# Mutating a nanobody against PhnH

The surface covered by this nanobody lay on PhnH, a phosphonate C-P lyase system protein from Hyphomicrobiales. It comprised a largely hydrophobic helical face, a neighbouring patch of mixed charge, and a loop with exposed backbone.

Target sequence: MNIASPPSLAPRPAPGTVHADAQAFRGLLRALSRPGEIVALAGRAEPACPLPPAVAAIAHCLLDFDTPVWLDAVFRVAAVRRYLELACAAPLAEEPGAASFALIGGVDAMPPLEAFRPGEPNDPDRSATLVLCVASLVGGSPVRLLGPGIKTSTTLSPEGLPAWFWPAWDRNSRSFPLGVDILVTDGACVVGLPRTTRRS

Starting nanobody: QVQLQESGGGLVQAGGSLRLSCAASGSTFNIFAMGWYRQAPGKQRELVAVIYRRFKYYADSVKGRFTISRDNAKNTVYLQMDSLRPEDTAVYYCNALVVGDGPEEYWGQGTQVTVSS

Modelled complex:
Amino acid sequence: MNIASPPSLAPRPAPGTVHADAQAFRGLLRALSRPGEIVALAGRAEPACPLPPAVAAIAHCLLDFDTPVWLDAVFRVAAVRRYLELACAAPLAEEPGAASFALIGGVDAMPPLEAFRPGEPNDPDRSATLVLCVASLVGGSPVRLLGPGIKTSTTLSPEGLPAWFWPAWDRNSRSFPLGVDILVTDGACVVGLPRTTRRS
Amino acid sequence: QVQLQESGGGLVQAGGSLRLSCAASGSTFNIFAMGWYRQAPGKQRELVAVIYRRFKYYADSVKGRFTISRDNAKNTVYLQMDSLRPEDTAVYYCNALVVGDGPEEYWGQGTQVTVSS
Repeated sequence: MNIASPPSLAPRPAPGTVHADAQAFRGLLRALSRPGEIVALAGRAEPACPLPPAVAAIAHCLLDFDTPVWLDAVFRVAAVRRYLELACAAPLAEEPGAASFALIGGVDAMPPLEAFRPGEPNDPDRSATLVLCVASLVGGSPVRLLGPGIKTSTTLSPEGLPAWFWPAWDRNSRSFPLGVDILVTDGACVVGLPRTTRRS
Repeated sequence: QVQLQESGGGLVQAGGSLRLSCAASGSTFNIFAMGWYRQAPGKQRELVAVIYRRFKYYADSVKGRFTISRDNAKNTVYLQMDSLRPEDTAVYYCNALVVGDGPEEYWGQGTQVTVSS
């Protein structure tokens, strides 16, 4: 089900750059509007891209000159900085608290969720969106999720998140309408965890 | 339970500008994303622009010419259309993605935009 487009019986045209970007953006909206559902993102076929394909797709869809990006130690390298500046026009944030967007390749050493912007009472949409790279979206310890976009409940079992992650997520969910939103990726697929999603 | 009402369409010369508005009413707290689609005669409806929180997406055919924006106080989304071309002629539809148990889409009735040479 396409969340950003009307229902259509016609197949989409064969991919070009234009159609791949639109498909990737609709995939992101699907992942965020159906939390816990694993969504394959249309990759970007760019030579020497320093980002995993799904991370690059997310960056192209969501970043611009108004979205400061914080990079963890894994991504804080010259090739990634140059790519984000040239391809996305995104400025870099020096601290998690100054970022609209965070790319986190080493989740074992990620900052606490509270280090990022939770938004403001008069503008919760100013919260940070975090992209967490994990080894796999399946095969880890299962968690049960509830909330908008989930009919009853769903199960997600990402591999590699730090032990403190889910307790921190519980606190983030309880801060609604404030809080961060999270995209978890294995490099090819993505799962959305908007701040409205709770662990049961 | 979201109603969408478009306004601002009309006839304009090539190179001109129009601003479309879409006012949302009803259960607007659950609106996840809003956007604009267009449909020219004999063609499929196509995505023009989407706003999701502060993030914006544009179809390549309109990048640099169209701007989507949102006024949360008025529950209204806008499409500023500059440097209009005859190929922009279409019925423009407002769309809202509303998330409850699962995503639901709501559509406005559409507003005609006609760009003459």

All structures and outcomes here were computed by prediction, and none was checked by experiment. Residues are numbered sequentially along each chain, not by an antibody scheme.

## R54->K

R54->K was predicted to be tolerated, leaving the starting sequence as the working design. In the binder's second binding loop, CDR2, R54 had sat near the like-charged target residues R117 and R126. Lysine instead hydrogen-bonded to target S100 and the S127 backbone, with no net benefit.

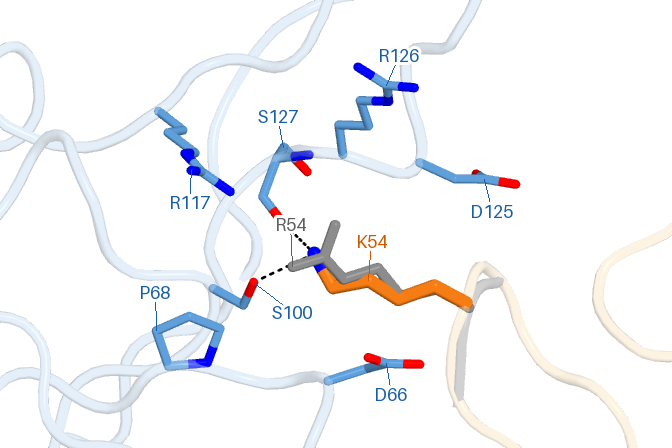
R54->K near target S100, R117, R126 and S127, with the old side chain gray, the new one orange and target residues blue. In every panel, a dashed line is a polar contact in that particular model; the text counts only contacts that most of the models share.

## R54->Y, F55->P and L97->F

Together, R54->Y, F55->P and L97->F were predicted to be severely damaging, and the nanobody could not be placed reliably. Binder F55 had rested against target L62, T67 and F101. Proline may have emptied that site and distorted CDR2, although its effect was not isolated.

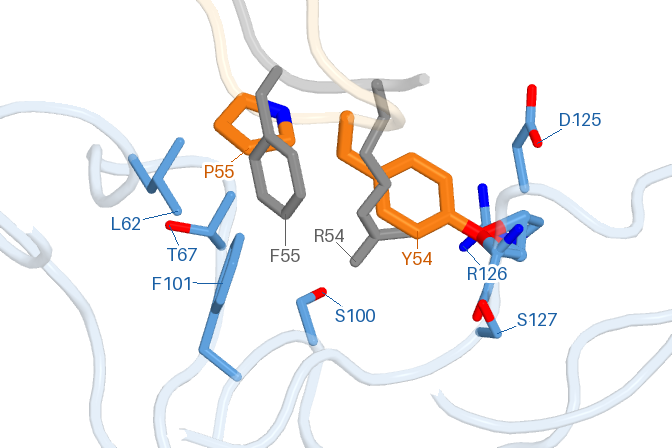
R54->Y and F55->P beside target L62, T67, F101 and R126.

## P103->S

P103->S, in CDR3, was predicted to be advantageous and entered the working design. Proline had lain against target S33 and R34; serine kept the former contact and hydrogen-bonded to R34. The nanobody also shifted, bringing its A33 and L97 onto target L29 and its Y37 into a hydrogen bond with target R26. The benefit may have come partly from this repositioning.

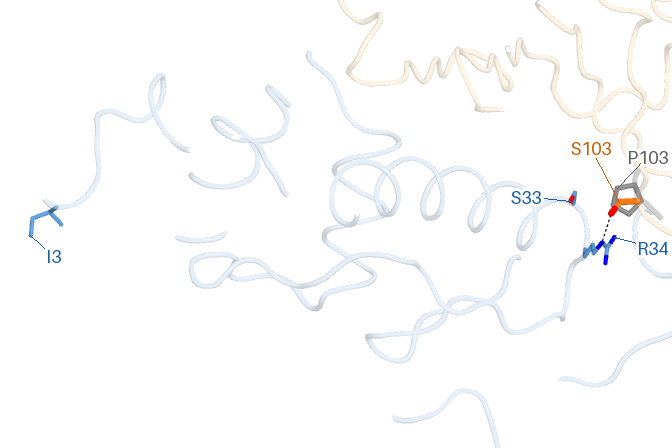
P103->S beside target I3, S33 and R34.

## Y52->S, G102->P and S103->A

The mutant carrying Y52->S, G102->P and S103->A was predicted to be highly damaging, with no trustworthy binding geometry. It removed a ring that had covered target L29 and L32, stiffened CDR3, and deleted the hydroxyl bonded to target R34. Any of these could have contributed.

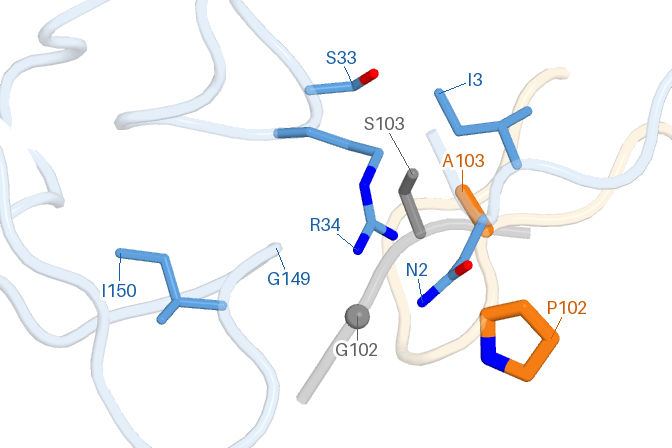
S103->A and G102->P near target S33, R34, G149 and I150.

## R54->I

R54->I was predicted to be tolerated, making no appreciable difference, and was not retained. Arginine had only grazed the target in the working design, whereas isoleucine leaned on target D125 and R126. Binder R53 lost its salt bridge to target D125, perhaps offsetting the added packing.

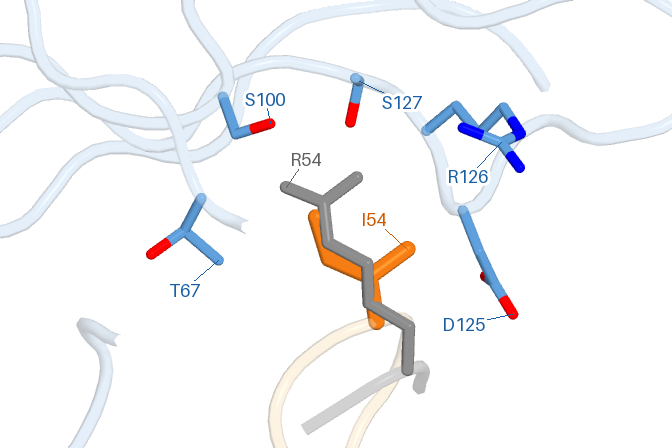
R54->I beside target D125, R126 and S127.

## Y57->F

Removing a hydroxyl through Y57->F was predicted to be advantageous, and the mutation was kept. Both CDR2 rings lay against target D21, A22 and F25, but only tyrosine hydrogen-bonded to the A22 backbone. That bond may not have repaid the cost of stripping water from the hydroxyl.

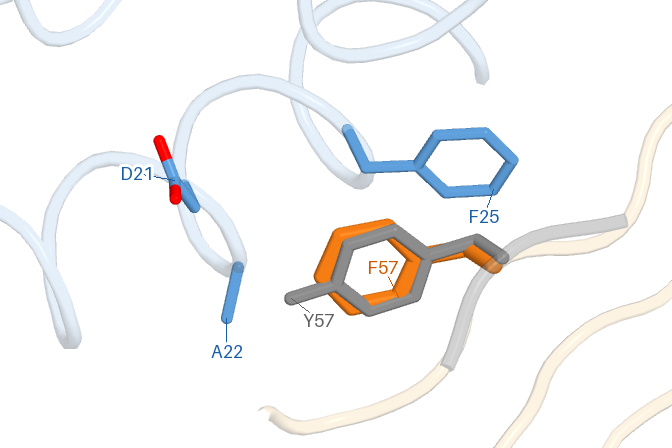
Y57->F against target D21, A22 and F25.

## D101->I, G102->N and E105->K

In CDR3, D101->I, G102->N and E105->K were jointly predicted to be damaging. Isoleucine still touched target K151, but the backbone hydrogen bond there disappeared and the nanobody moved. Making the loop more positive near target K151 and R26 was plausibly unfavourable.

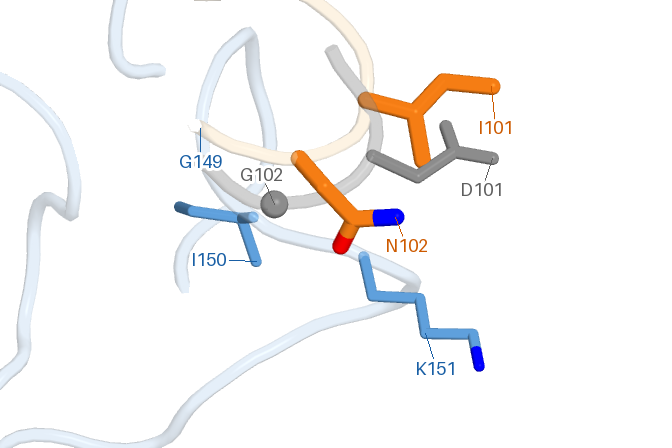
D101->I and G102->N along target G149, I150 and K151.

## F32->L, R54->I and G102->E

The combination of F32->L, R54->I and G102->E was predicted to be advantageous and became the working design. In CDR1, leucine preserved the contacts with target L32 and S33. Binder I54 settled against target R126, while binder E102 brushed target K151, possibly adding electrostatic attraction. Binder F57 also reached target C61. No single mutation could be credited.

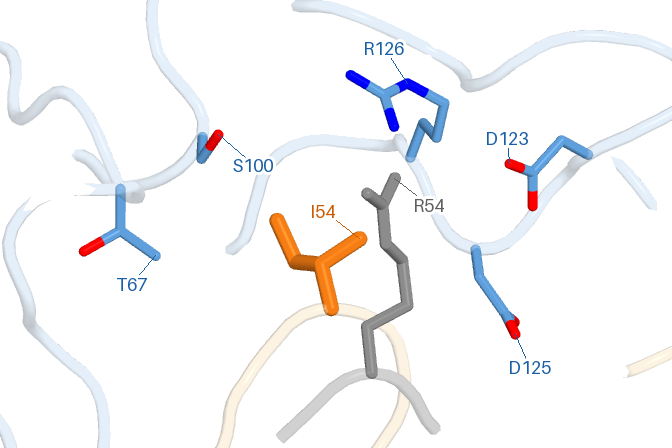
R54->I near target D123, D125 and R126.

## V99->Y and E105->Q

Pairing V99->Y with E105->Q was predicted to be strongly damaging. Tyrosine retained valine's contacts with target S33 and P148 and extended to P194. However, target R26 lost both its salt bridge to binder E105 and its hydrogen bond to binder Y37. Those losses, or the extra bulk, may explain the decline.

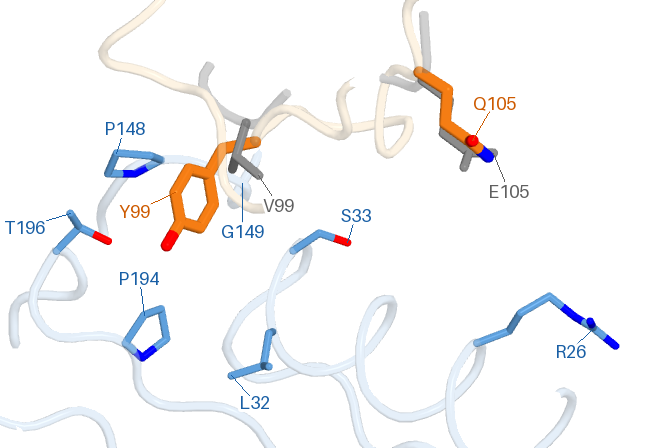
V99->Y and E105->Q with target R26, S33, P148 and P194.

## R53->Y, F57->L and D101->Y

R53->Y, F57->L and D101->Y were predicted to be very damaging as a set. Binder R53 had formed a salt bridge with target D181 and hydrogen bonds with target S127 and T129, none of which tyrosine reproduced. Binder L57 no longer reached target C61, and the nanobody shifted. Losing the charged network was a likely contributor.

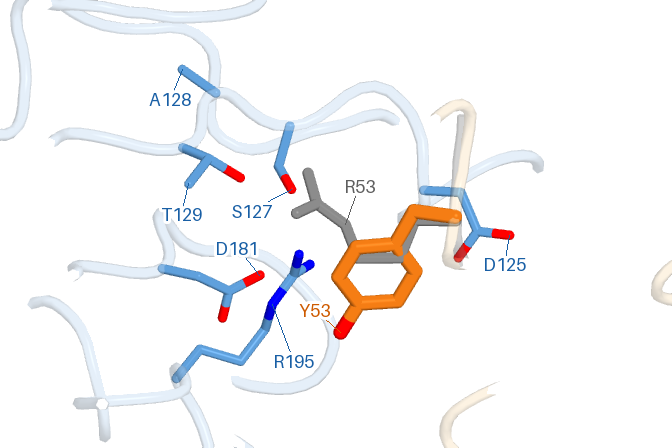
R53->Y among target D125, S127, T129, D181 and R195.

## R53->K and G100->R

The mutant with R53->K and G100->R was predicted to be advantageous, so both mutations were carried forward. Lysine maintained the links to target S127, T129 and D181. Binder R100 kept glycine's backbone bond to target G149, which now also bonded to the backbone of binder D101. Better backbone pairing may have helped, but the mutations were not tested separately.

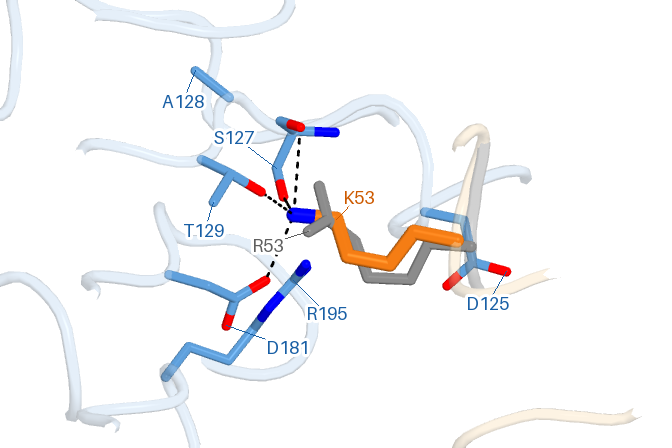
R53->K among target D125, S127, T129, D181 and R195.

## F55->Y and R100->N

F55->Y with R100->N was predicted to be tolerated, and the working design stayed unchanged. Tyrosine preserved the ring's packing and added hydrogen bonds to target T129 and the S100 backbone, while asparagine kept the backbone bond to target G149. The nanobody moved, and the extra bonds brought no evident gain.

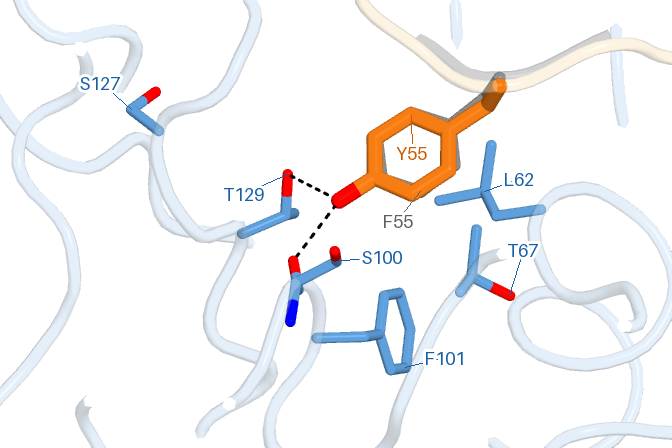
F55->Y beside target L62, T67, S100, F101 and T129.

## L32->F and K53->R

Restoring starting residues through L32->F and K53->R was predicted to be severely damaging, and no dependable complex emerged. Binder L32 had contacted target L32 and S33, and binder K53 had paired with target D181. Both larger residues had made these contacts in earlier designs, so the contacts did not explain this result.

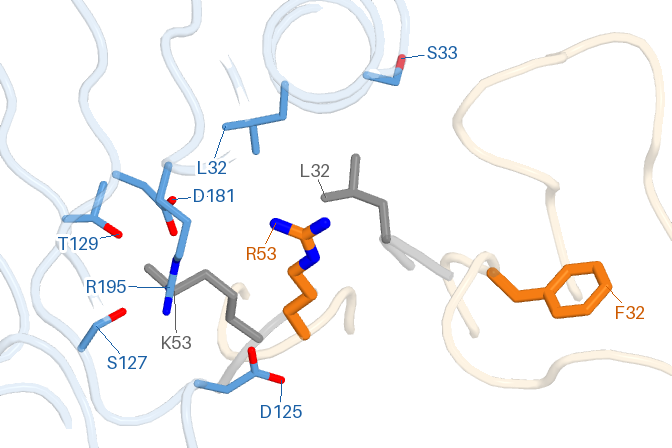
K53->R and L32->F with target L32, S33, D125 and D181.

## N30->G, F55->Y and S103->A

Combined, N30->G, F55->Y and S103->A were predicted to be advantageous and joined the working design. Binder position 30 made no lasting contact before or after. Tyrosine again bonded to target S100 and T129, while alanine stayed against target S33 but gave up the R34 bond. The binder's framework residues Y37, L47 and D60 gained packing against target R26, F25 and V18, respectively. Which mutation mattered most remained unresolved.

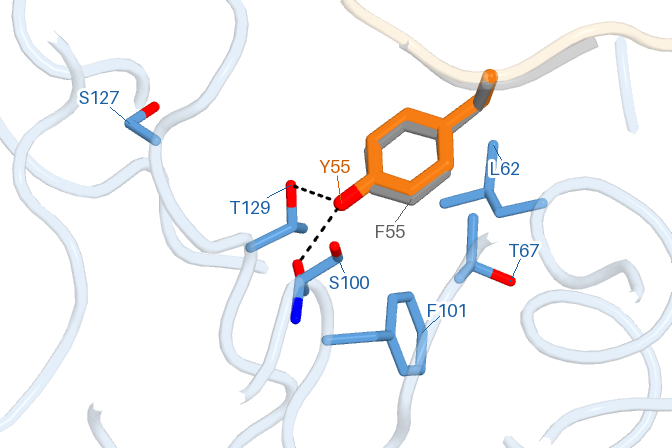
F55->Y with target L62, T67, S100, F101, S127 and T129.

## K53->V, Y55->I and F57->Y

Changing CDR2 through K53->V, Y55->I and F57->Y was predicted to be highly damaging, leaving the nanobody's placement uncertain. Valine could not supply the salt bridge to target D181, isoleucine lacked the ring that had met target L62 and F101, and tyrosine restored a previously disfavoured hydroxyl. These costs may have accumulated.

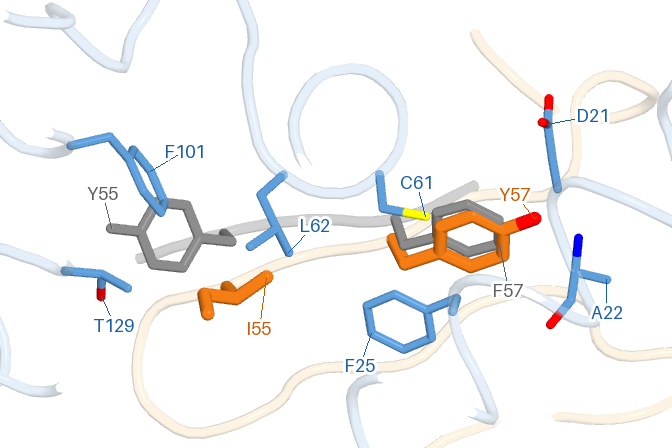
Y55->I and F57->Y near target A22, F25, L62 and F101.

## L32->F, F57->Y and R100->K

The mutant bearing L32->F, F57->Y and R100->K was predicted to be strongly damaging. Binder positions 32 and 100 kept their contacts, while Y57 regained its bond to the target A22 backbone but lost touch with target C61. Framework packing against target F25 and R26 diminished, and binder R70 lost its salt bridge to target D125. Even conservative mutations could apparently disturb contacts elsewhere.

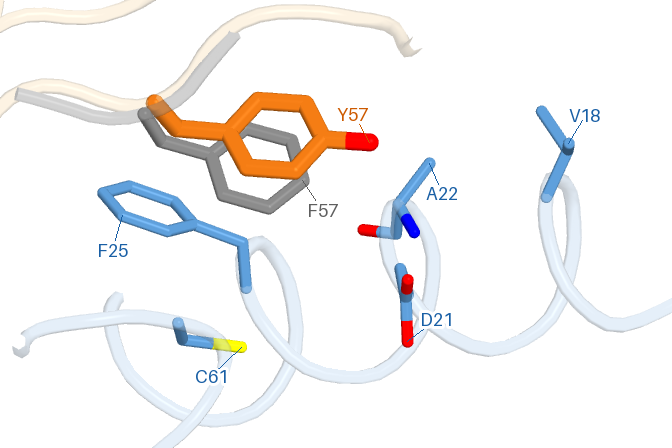
F57->Y beside target V18, D21, A22, F25 and C61.

## The resulting design

The best design was the one produced by N30->G, F55->Y and S103->A, and its predicted interface was far better than the starting one. Relative to the start, it carried N30->G, F32->L, R53->K, R54->I, F55->Y, Y57->F, G100->R, G102->E and P103->A.

Final nanobody: QVQLQESGGGLVQAGGSLRLSCAASGSTFGILAMGWYRQAPGKQRELVAVIYKIYKFYADSVKGRFTISRDNAKNTVYLQMDSLRPEDTAVYYCNALVVRDEAEEYWGQGTQVTVSS

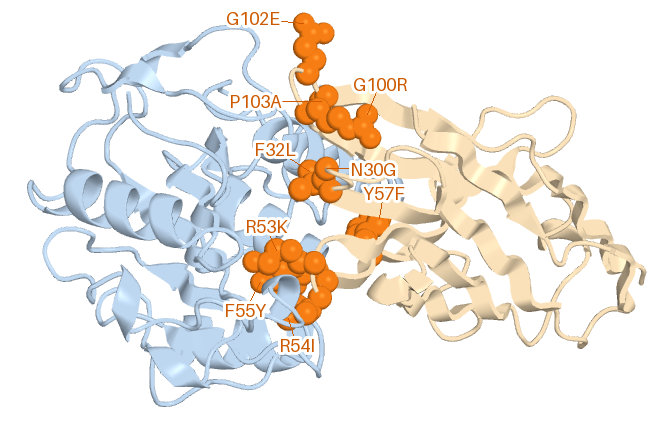
The final complex, with PhnH pale blue, the nanobody pale orange and side chains that differ from the start as orange spheres.

## What PhnH wanted from a binder

The predictions favoured hydrophobic coverage of target F25, L29, L32 and S33, supplied by binder L32, V50, Y52, F57, L97 and V99. Phenylalanine over tyrosine at binder position 57 was a directly isolated preference, as was serine over proline at 103, where alanine also served.

The favoured designs also placed a positive residue, finally lysine, at binder position 53 facing target D181, and an aromatic ring at 55 against target L62 and F101. Binder E105 paired with target R26, and the CDR3 backbone paired with target G149. Binder positions 54 and 100 accepted varied side chains.

The predictions argued against removing the binder's charge at 53 or 105, losing its rings at 52 or 55, introducing proline at 55 or 102, enlarging 99, or returning phenylalanine to 32, although each of these warnings came from combined mutations. An added hydrogen bond was not by itself a reliable sign of stronger predicted binding.